Biochemist: How does a small helical binder grip a surface where leucines and aromatic rings lie among charged side chains? It has to cover the greasy parts without stranding the charges. Our target is a DUF4145 domain-containing protein from Gammaproteobacteria, and the minibinder has 71 residues.

Target: MNQVDFKDLLLSKSDIESVIYTHIHIEHLVVNFLENSLPEPSHLKPMRLDYFSRVNLALALGIASDLKAPLISLGKMRNDFAHNLGQSIDKNRINNFYGSFSSEHRQKIHKLAHDLGVFGLDEGVNWKDMEPKSKFSLCCISLFYFVRFSVLEQSHSQKL

Starting binder: NDDTVESVRKLIRLAERAIFDGDDNPEEIEEEIEELAKSSPDAKDVLEEVKDIREEFRFFLRLLKNRNKRR

Predicted complex (target, then binder):
């Protein structure tokens, strides 16, 4: 795990950097999970799996199914930015990404936004009032750790 | 064995909840993992990873909070 990579995400100056760094680090978690979960992982490289296929294979190997929608949404955003480098993260993209999470995960993300404000005591951070880039960063951080916990839980299954 | 594996998986889920929800006492959950770690190398590895995640998560939330403050 590389803590510098999360720092780079939080300190990123542009929307495209945030999407690309998030996608790179989450895909790294997925790839490592696949490599550690399969008896003969050397056969993966010749398959030339794209990100979406890797996500589906990770789901088949037991990664929590409620992570599929946000992982797919992130991959679509990454592809959109790869085709048009002038794009930005607007309110519609953020709402679609946040909405792709399960209700349980959205409650956790929403509570994290509130807890950020509670740490200051002089202001509450209402989800509706958070800056769009901060909302996106919080969703990305949350997704990374939701995946990381799912990988940790699944890696301690003796049936893999 | 299967009972230990299920206990470890349950504790991972509780730790995730405590880290994200903030309502639970994560120290109590870590104590349960530490007890299992005395007899299970897998539980010891889980404990170390959970502690690392908790510290990383708190650090990054602090960084995000500082970026959002206008003072």
């Amino acid at each position: 795990m590389n803590q510098v990579d999360f720092k780079d995400l939080l300190l990123s100056k542009s929307d495209i950097e945030s999407v690309i760094y998030t996608h790179i680090h989450i895909e790294h978690l997925v790839v490592n999970f696949l490599e550690n979960s399969l008896p003969e992982p050397s056969h993966l490289k010749p398959m030339r799996l794209d990100y979406f296929s890797r996500v589906n294979l990770a789901l088949a190997l037991g990664i929590a199914s409620d992570l599929k929608a946000p992982l797919i949404s992130l991959g679509k955003m990454r592809n959109d930015f790869a085709h048009n480098l002038g794009q930005s993260i607007d309110k519609n993209r953020i709402n679609n990404f946040y909405g792709s999470f399960s209700s349980e995960h959205r409650q956790k993300i929403h509570k994290l936004a509130h807890d950020l404000g509670v740490f200051g005591l002089d202001e509450g951070v209402n989800w509706k009032d958070m800056e769009p880039k901060s909302k996106f960063s919080l969703c990305c951080i949350s997704l990374f750790y939701f995946v990381r916990f799912s990988v940790l839980e699944q890696s301690h299954s003796q049936k893999l | 064995n299967d009972d230990t594996v299920e206990s470890v998986r349950k504790l991972i889920r509780l730790a995730e909840r405590a880290i994200f929800d903030g309502d639970d006492n994560p120290e109590e959950i870590e104590e349960e993992i530490e007890e299992l770690a005395k007899s299970s190398p897998d539980a010891k590895d889980v404990l170390e990873e959970v502690k690392d995640i908790r510290e990383e998560f708190r650090f990054f939330l602090r960084l995000l909070k500082n970026r959002n403050k206008r003072r």

Structural biologist: All the structures and binding effects here are computed estimates, which experiments would have to confirm. The binder meets the target mainly through its first and third helices. Edited residues are always the binder's, and the residues they touch are the target's. Each trial is compared with the current lead, initially the starting design.

Biochemist: In the first helix, Glu16 lies against Phe149. Does predicted binding rise after Glu16 to Lys?

Structural biologist: No, it stays flat. Lysine keeps the ring contact and pairs with Glu153, but the binder's Arg13 loses its own salt bridge there, so one probably just replaces the other. The edit is dropped.

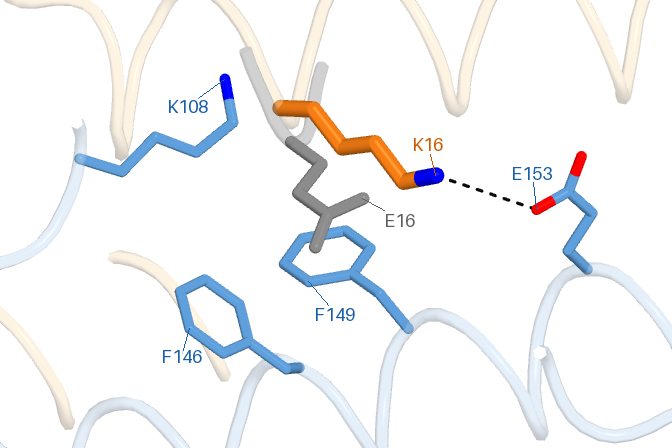
Glu16 to Lys near Lys108, Phe146, Phe149 and Glu153, with the old side chain gray, the new one orange and target residues blue. Here and below, any dashes link polar atoms that lie close in one sampled model; the discussion ignores those that don't recur across predictions.

Biochemist: Loop residue Asp21 has a backbone hydrogen bond to Lys111, and third-helix Phe57 contacts Leu112, Ile141 and Tyr145. How would you classify Asp21 to Ser with Phe57 to Pro?

Structural biologist: Predicted binding is unchanged. Serine only grazes the target and proline makes no lasting contact. New contacts elsewhere may compensate, but such tolerance of a helical proline is hard to explain. Neither edit stays.

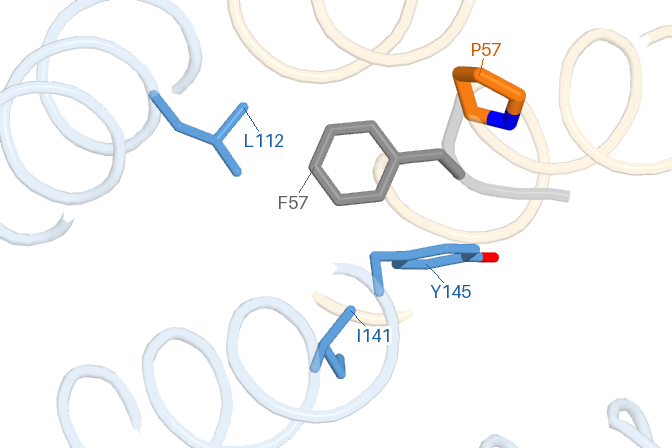
Phe57 to Pro beside target Leu112, Ile141 and Tyr145.

Biochemist: On the third helix, Leu61 touches Leu116 and Leu63 touches Leu10. Imagine Leu61 to Ile with Leu63 to Glu. How would affinity compare?

Structural biologist: The modelled affinity is comparable. The binder shifts, with Ile61 against Leu112, Leu116 and Leu121, and Glu63 against Leu11. The packing seems to be rearranged without net gain, and the current lead stands.

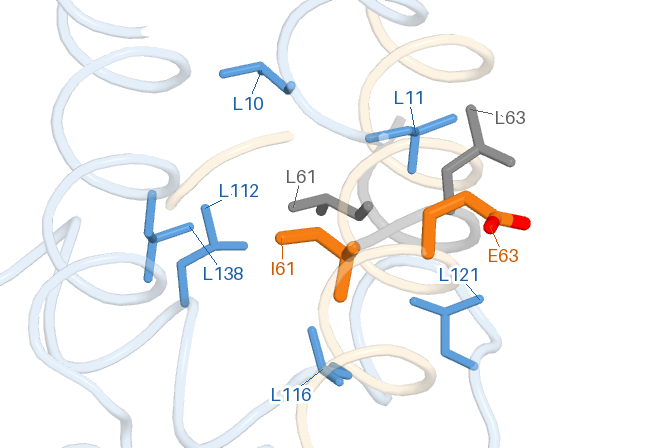
Leu61 to Ile and Leu63 to Glu among target Leu10, Leu11, Leu112 and Leu116.

Biochemist: Val5, early in the first helix, just brushes His156, Ser157 and Gln158. True or false: Val5 to Ile weakens binding.

Structural biologist: False; predicted binding barely shifts. Isoleucine settles on Ser157, but a small polar partner at the rim probably offers little to bury. Valine stays.

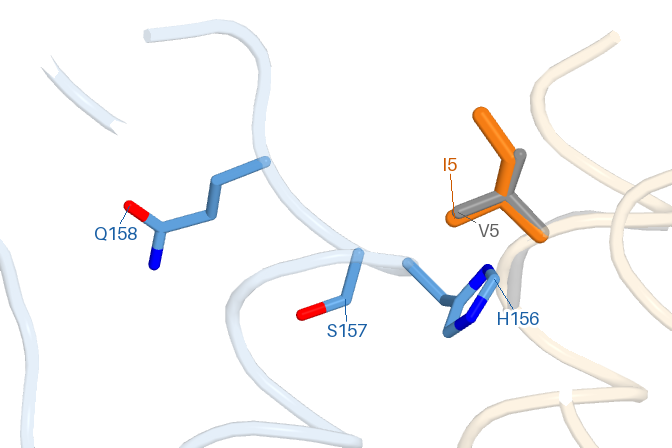
Val5 to Ile near target His156, Ser157 and Gln158.

Biochemist: Phe60, in the third helix, rests on Phe6 and Leu10. With Phe60 to Asp, would binding suffer?

Structural biologist: No, it is predicted to improve. Aspartate forms a salt bridge with Lys7 and a hydrogen bond with Tyr145, while the binder's Leu64 gains Ser137 and Ile141. A carboxylate likely satisfies polar groups that a phenyl ring cannot. This becomes the current lead.

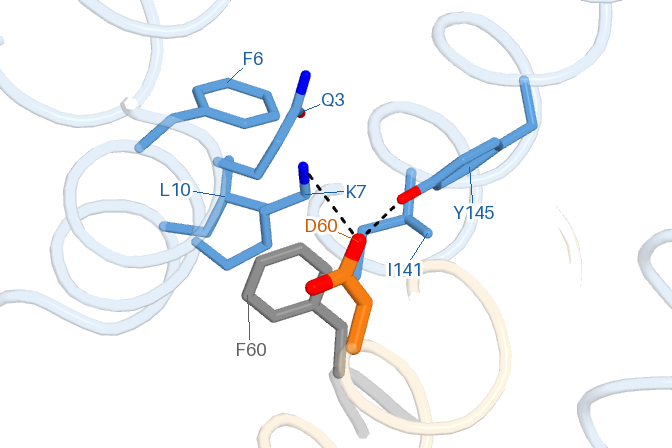
Phe60 to Asp with target Phe6, Lys7, Leu10 and Tyr145.

Biochemist: On that helix, Glu49 touches Leu152, and Leu64 contacts Leu11, Ser137, Leu138 and Ile141. Characterise Glu49 to Phe with Leu64 to Ser.

Structural biologist: Predicted binding is badly impaired, and both are discarded. No reliable bound arrangement emerges. Serine may leave a hydrophobic patch uncovered, or phenylalanine may fit poorly near Arg148, but the two effects can't be separated.

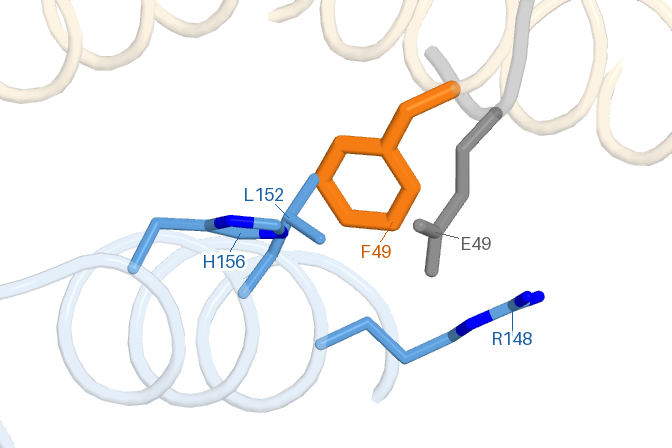
Glu49 to Phe, overlaid on the earlier design's pose, near target Arg148, Leu152 and His156.

Biochemist: In the first helix, Arg9 pairs with Glu153 and hydrogen-bonds to Ser157, while Ile12 contacts Leu152 and Glu153. Does binding rise after Arg9 to Lys with Ile12 to Val?

Structural biologist: No, the prediction stays level. Lysine still touches Glu153 but loses both polar links, while valine keeps its neighbours and adds Phe149. Gains and losses may cancel, and neither edit is kept.

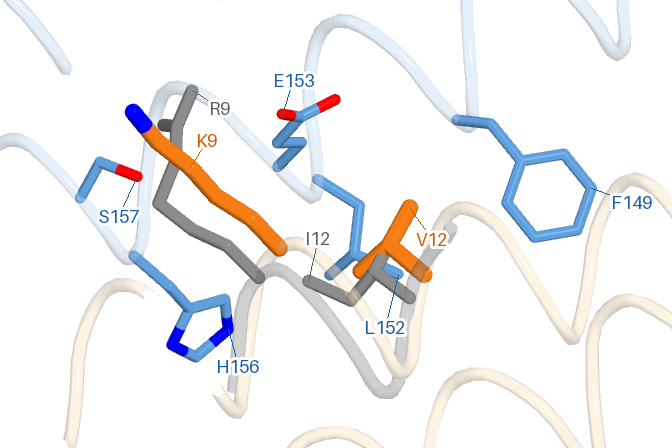
Arg9 to Lys and Ile12 to Val facing target Phe149, Leu152, Glu153 and Ser157.

Biochemist: Asp21 has its backbone bond to Lys111, and Asp60 engages Lys7 and Tyr145. Is binding increased, decreased or unchanged by Asp21 to Gln with Asp60 to Asn?

Structural biologist: Decreased, by the prediction, so both aspartates remain. Gln21 preserves the backbone bond, whereas Asn60 abandons both partners for Phe6 and the backbone of Val4. That suggests the charge at position 60 matters, though the paired edit leaves it unproven.

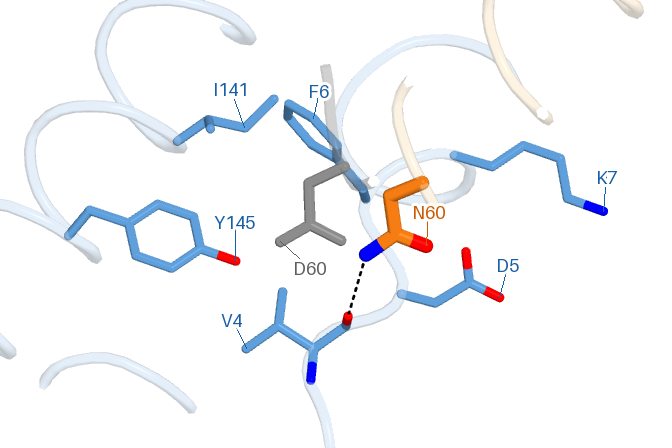
Asp60 to Asn with target Val4, Phe6, Lys7 and Tyr145.

Biochemist: Leu61 now only skims Leu112, Leu116, Leu138 and Ile141. Picture Leu61 to Ser alone. How does affinity compare?

Structural biologist: Expected affinity is lower, and the binder can't be placed with confidence. Even loosely fitted, leucine may shelter this greasy surface in a way that serine cannot, which would fit the earlier tolerance of isoleucine. Leucine stays.

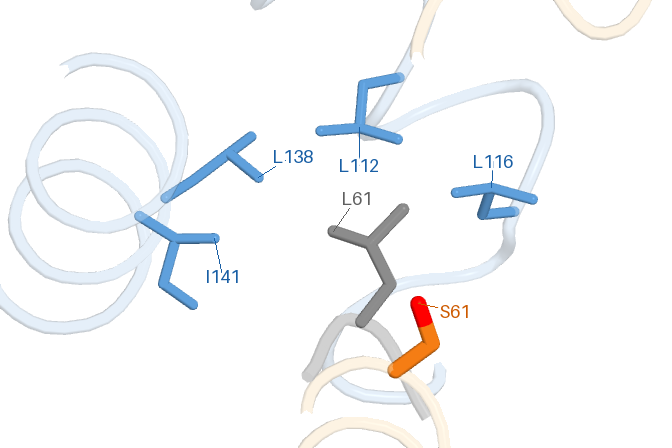
Leu61 to Ser near target Leu112, Leu116, Leu138 and Ile141.

Biochemist: Third-helix Ile53 sits on Tyr145 and Phe149. True or false: Ile53 to Asp makes a weaker binder.

Structural biologist: True, it is predicted to weaken. Aspartate leaves the rings and pairs with Arg148, while the binder's Glu56 loses its bridge to that arginine. Packing is apparently sacrificed for a salt bridge that merely changes hands, so we keep isoleucine.

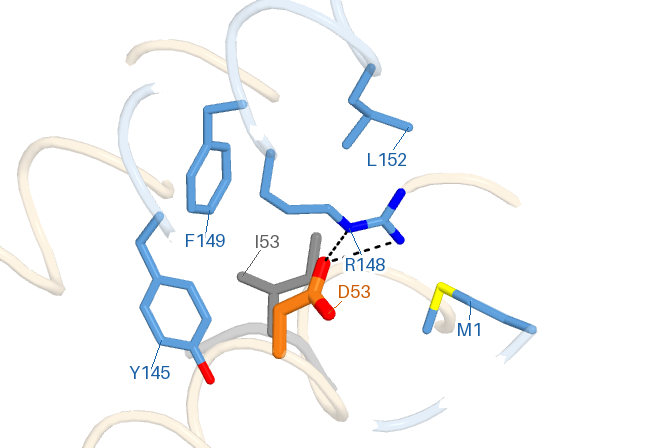
Ile53 to Asp beside target Tyr145, Arg148 and Phe149.

Biochemist: Starting again from isoleucine on those rings, would binding suffer with Ile53 to Leu?

Structural biologist: Yes, predicted binding suffers, with no dependable pose to inspect. Since leucine is similarly greasy, the position may need isoleucine's branching close to the backbone. The current lead holds.

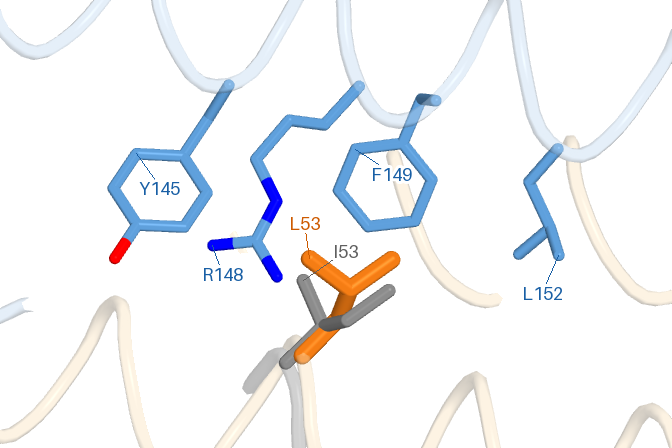
Ile53 to Leu near target Tyr145, Arg148, Phe149 and Leu152.

Biochemist: Further along that helix, Phe59 has no persistent partner and Leu63 touches Lys7. What is the outcome of Phe59 to Tyr with Leu63 to Val?

Structural biologist: Unchanged binding, as modelled. Both new residues touch Lys7, and valine also reaches Leu11. These peripheral contacts probably add little, and neither edit carries forward.

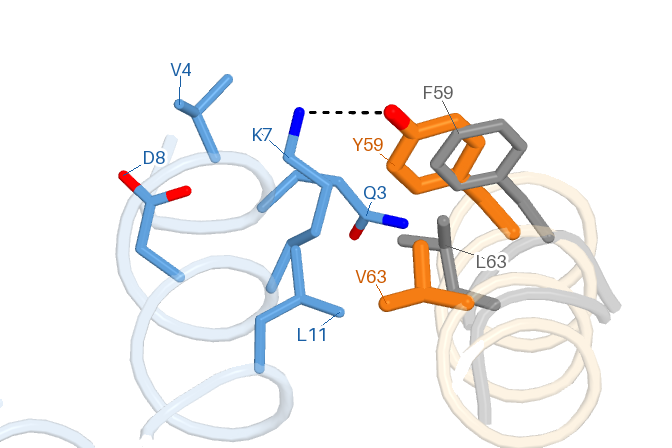
Phe59 to Tyr and Leu63 to Val near target Lys7 and Leu11.

Biochemist: Late in the third helix, Arg67 pairs with the target's Asp8 and leans on Leu11, while Asp21 still bonds to Lys111. Does binding rise after Asp21 to Glu with Arg67 to Tyr?

Structural biologist: No, it is computed to stay flat. Glutamate hardly reaches the target, and tyrosine keeps Leu11 without the salt bridge, which may therefore be dispensable. The current lead is unchanged.

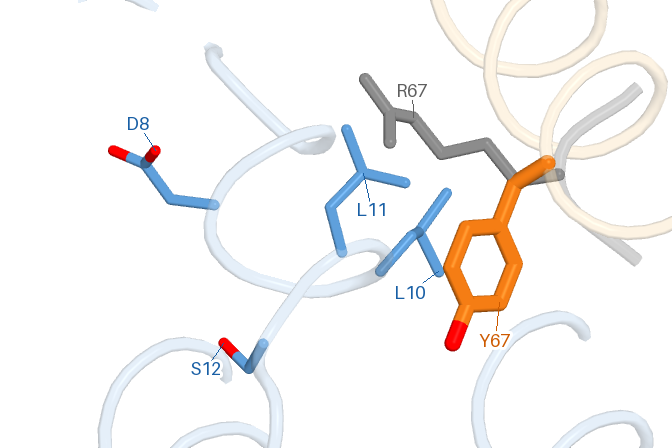
Arg67 to Tyr with target Asp8, Leu10, Leu11 and Ser12.

Biochemist: The binder's Val8, in the first helix, contacts His156. How would you classify Val8 to Ile?

Structural biologist: Predicted binding is increased, making this the current lead. Isoleucine touches the same histidine, and the binder's Phe59 gains Val4. The contacts explain little; the extra carbon might improve the fit or steady the helix.

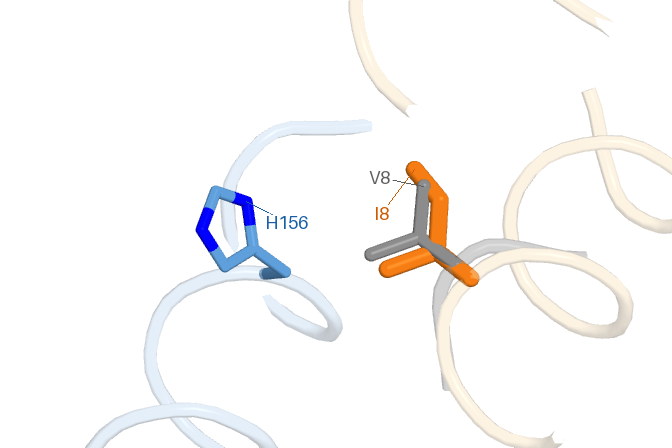
Val8 to Ile beside target His156.

Biochemist: Asp21 now just grazes Lys108, Lys111 and Asp115, and Arg67 still meets Asp8 and Leu11. Imagine Asp21 to Asn with Arg67 to Ile. How would affinity compare?

Structural biologist: Predicted affinity is much higher, and both edits enter the current lead. Ile67 covers Leu10 and Leu11, and Asn21 rests on Lys111. The binder's Gly22 gains a backbone bond to Asp115, and its Glu16 pairs with Lys108. Compact hydrophobic packing and less negative charge near Asp115 could both help, but neither edit is isolated.

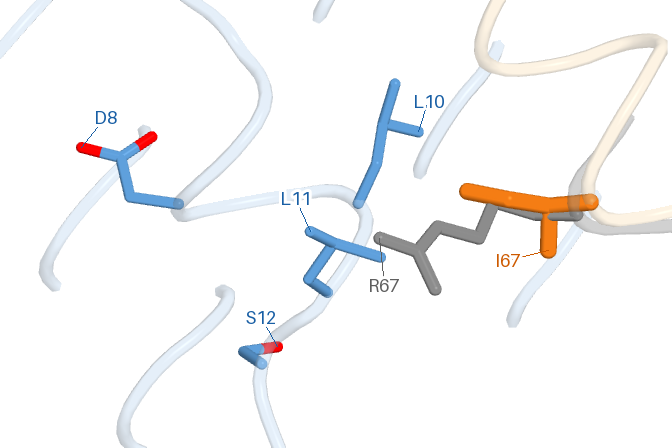
Arg67 to Ile with target Asp8, Leu10, Leu11 and Ser12.

Biochemist: Ile12 still lies against Leu152 and Glu153. True or false: Ile12 to Leu weakens binding.

Structural biologist: True, the predicted loss is large. Leucine adds Phe149, but the binder's Val5 and Arg9 slip off Ser157, and its Arg13 stops packing on Glu153. Valine, tolerated earlier in a pair, branches like isoleucine, so leucine's shape may unsettle the helix. Isoleucine stays.

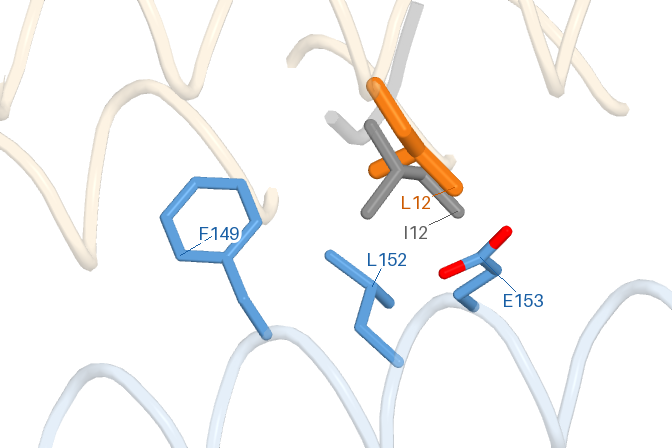
Ile12 to Leu facing target Phe149, Leu152 and Glu153.

Biochemist: Leu64 now contacts Leu10, Phe119 and Leu138. Would binding suffer with Leu64 to Tyr?

Structural biologist: No, it is expected to hold steady. Tyrosine spreads onto Leu116, Ser137 and Ile141 and hydrogen-bonds to the backbone of Ser134. The binder's Lys65 and Asn68 lose contact with Val118, however, perhaps offsetting that gain. We retain leucine.

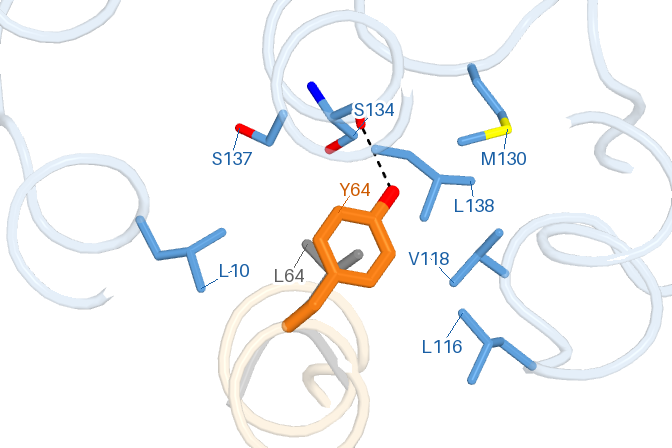
Leu64 to Tyr among target Leu10, Leu116, Ser134, Ser137 and Leu138.

Biochemist: Phe59 makes only glancing contact with the target's Asp5. Characterise Phe59 to Asp.

Structural biologist: Predicted binding is severely impaired, so phenylalanine stays. Aspartate finds no steady partner, and the binder loses links to Lys108, Lys111 and Asp115. Direct contacts don't account for that. A carboxylate might repel Asp5 or destabilise the helix, whereas the tyrosine tolerated earlier keeps a neutral ring.

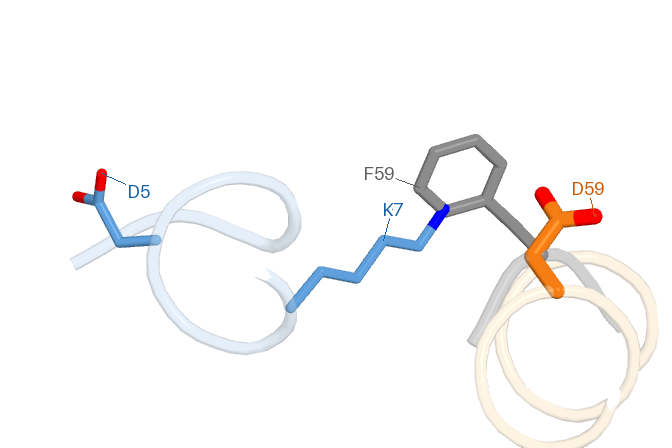
Phe59 to Asp near target Asp5 and Lys7.

Biochemist: Asp45, early in the third helix, lies against His156. Does binding rise after Asp45 to Gln?

Structural biologist: No, it falls in the prediction. Glutamine loses the histidine, and contacts with Ser157, Lys108 and Lys111 change or disappear elsewhere. The short acid may help seat this end of the helix, and it stays.

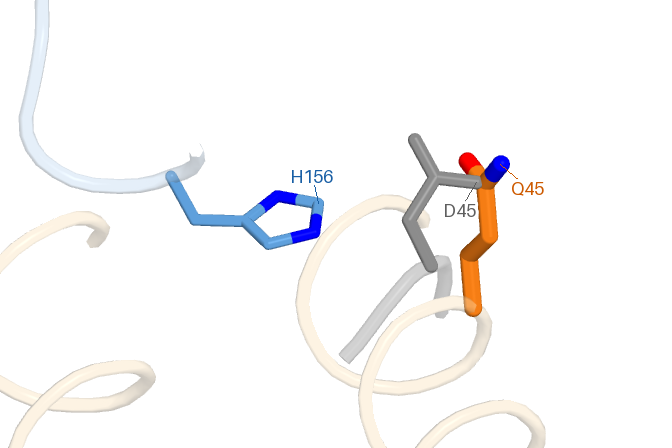
Asp45 to Gln beside target His156.

Biochemist: Which design comes out best overall?

Structural biologist: The one carrying Val8 to Ile, Asp21 to Asn, Phe60 to Asp and Arg67 to Ile. It is predicted to bind far better than the start, with a confidently modelled interface.

Final binder: NDDTVESIRKLIRLAERAIFNGDDNPEEIEEEIEELAKSSPDAKDVLEEVKDIREEFRFDLRLLKNINKRR

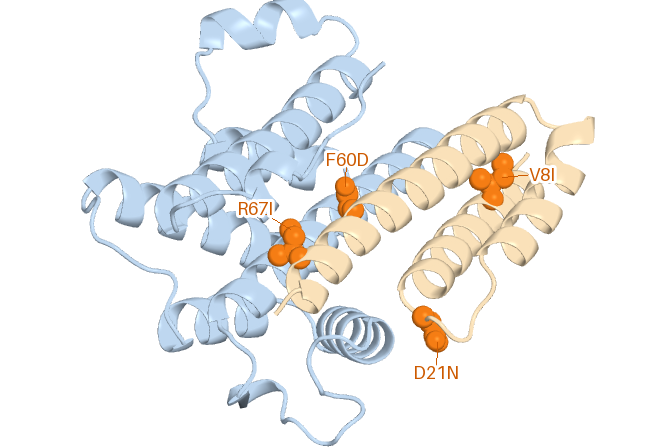
The final complex, with the target pale blue, the binder pale orange and side chains that differ from the start as orange spheres.

Biochemist: So what does this target want from a binder?

Structural biologist: The predictions favor hydrophobic side chains of particular shapes. On the binder, that means Ile12 against Leu152, Ile53 against Tyr145 and Phe149, an aliphatic residue at 61 against Leu112 and Leu116, and a bulky one at 64 over Leu10 and Leu138. Phe20 and Phe57 also cover the Leu112 region, though Phe20 is untested and Phe57 proves replaceable in one pairing. Isoleucine is favored at 8, despite losing its His156 contact in the final model, and Ile67 is favored together with Asn21.

Around that packing, the models favor Asp45 by His156 and Asp60 bonded to Tyr145, although the Lys7 bridge does not persist. The binder's Arg9 and Arg13 pair with Glu153, its Glu16 with Lys108, and its Glu49 and Glu56 with Arg148. The predictions argue against leucine at 12 or 53, aspartate at 53 or 59, serine at 61 and glutamine at 45. They also caution against assuming that an added contact helps, or that a residue with few contacts is free to change.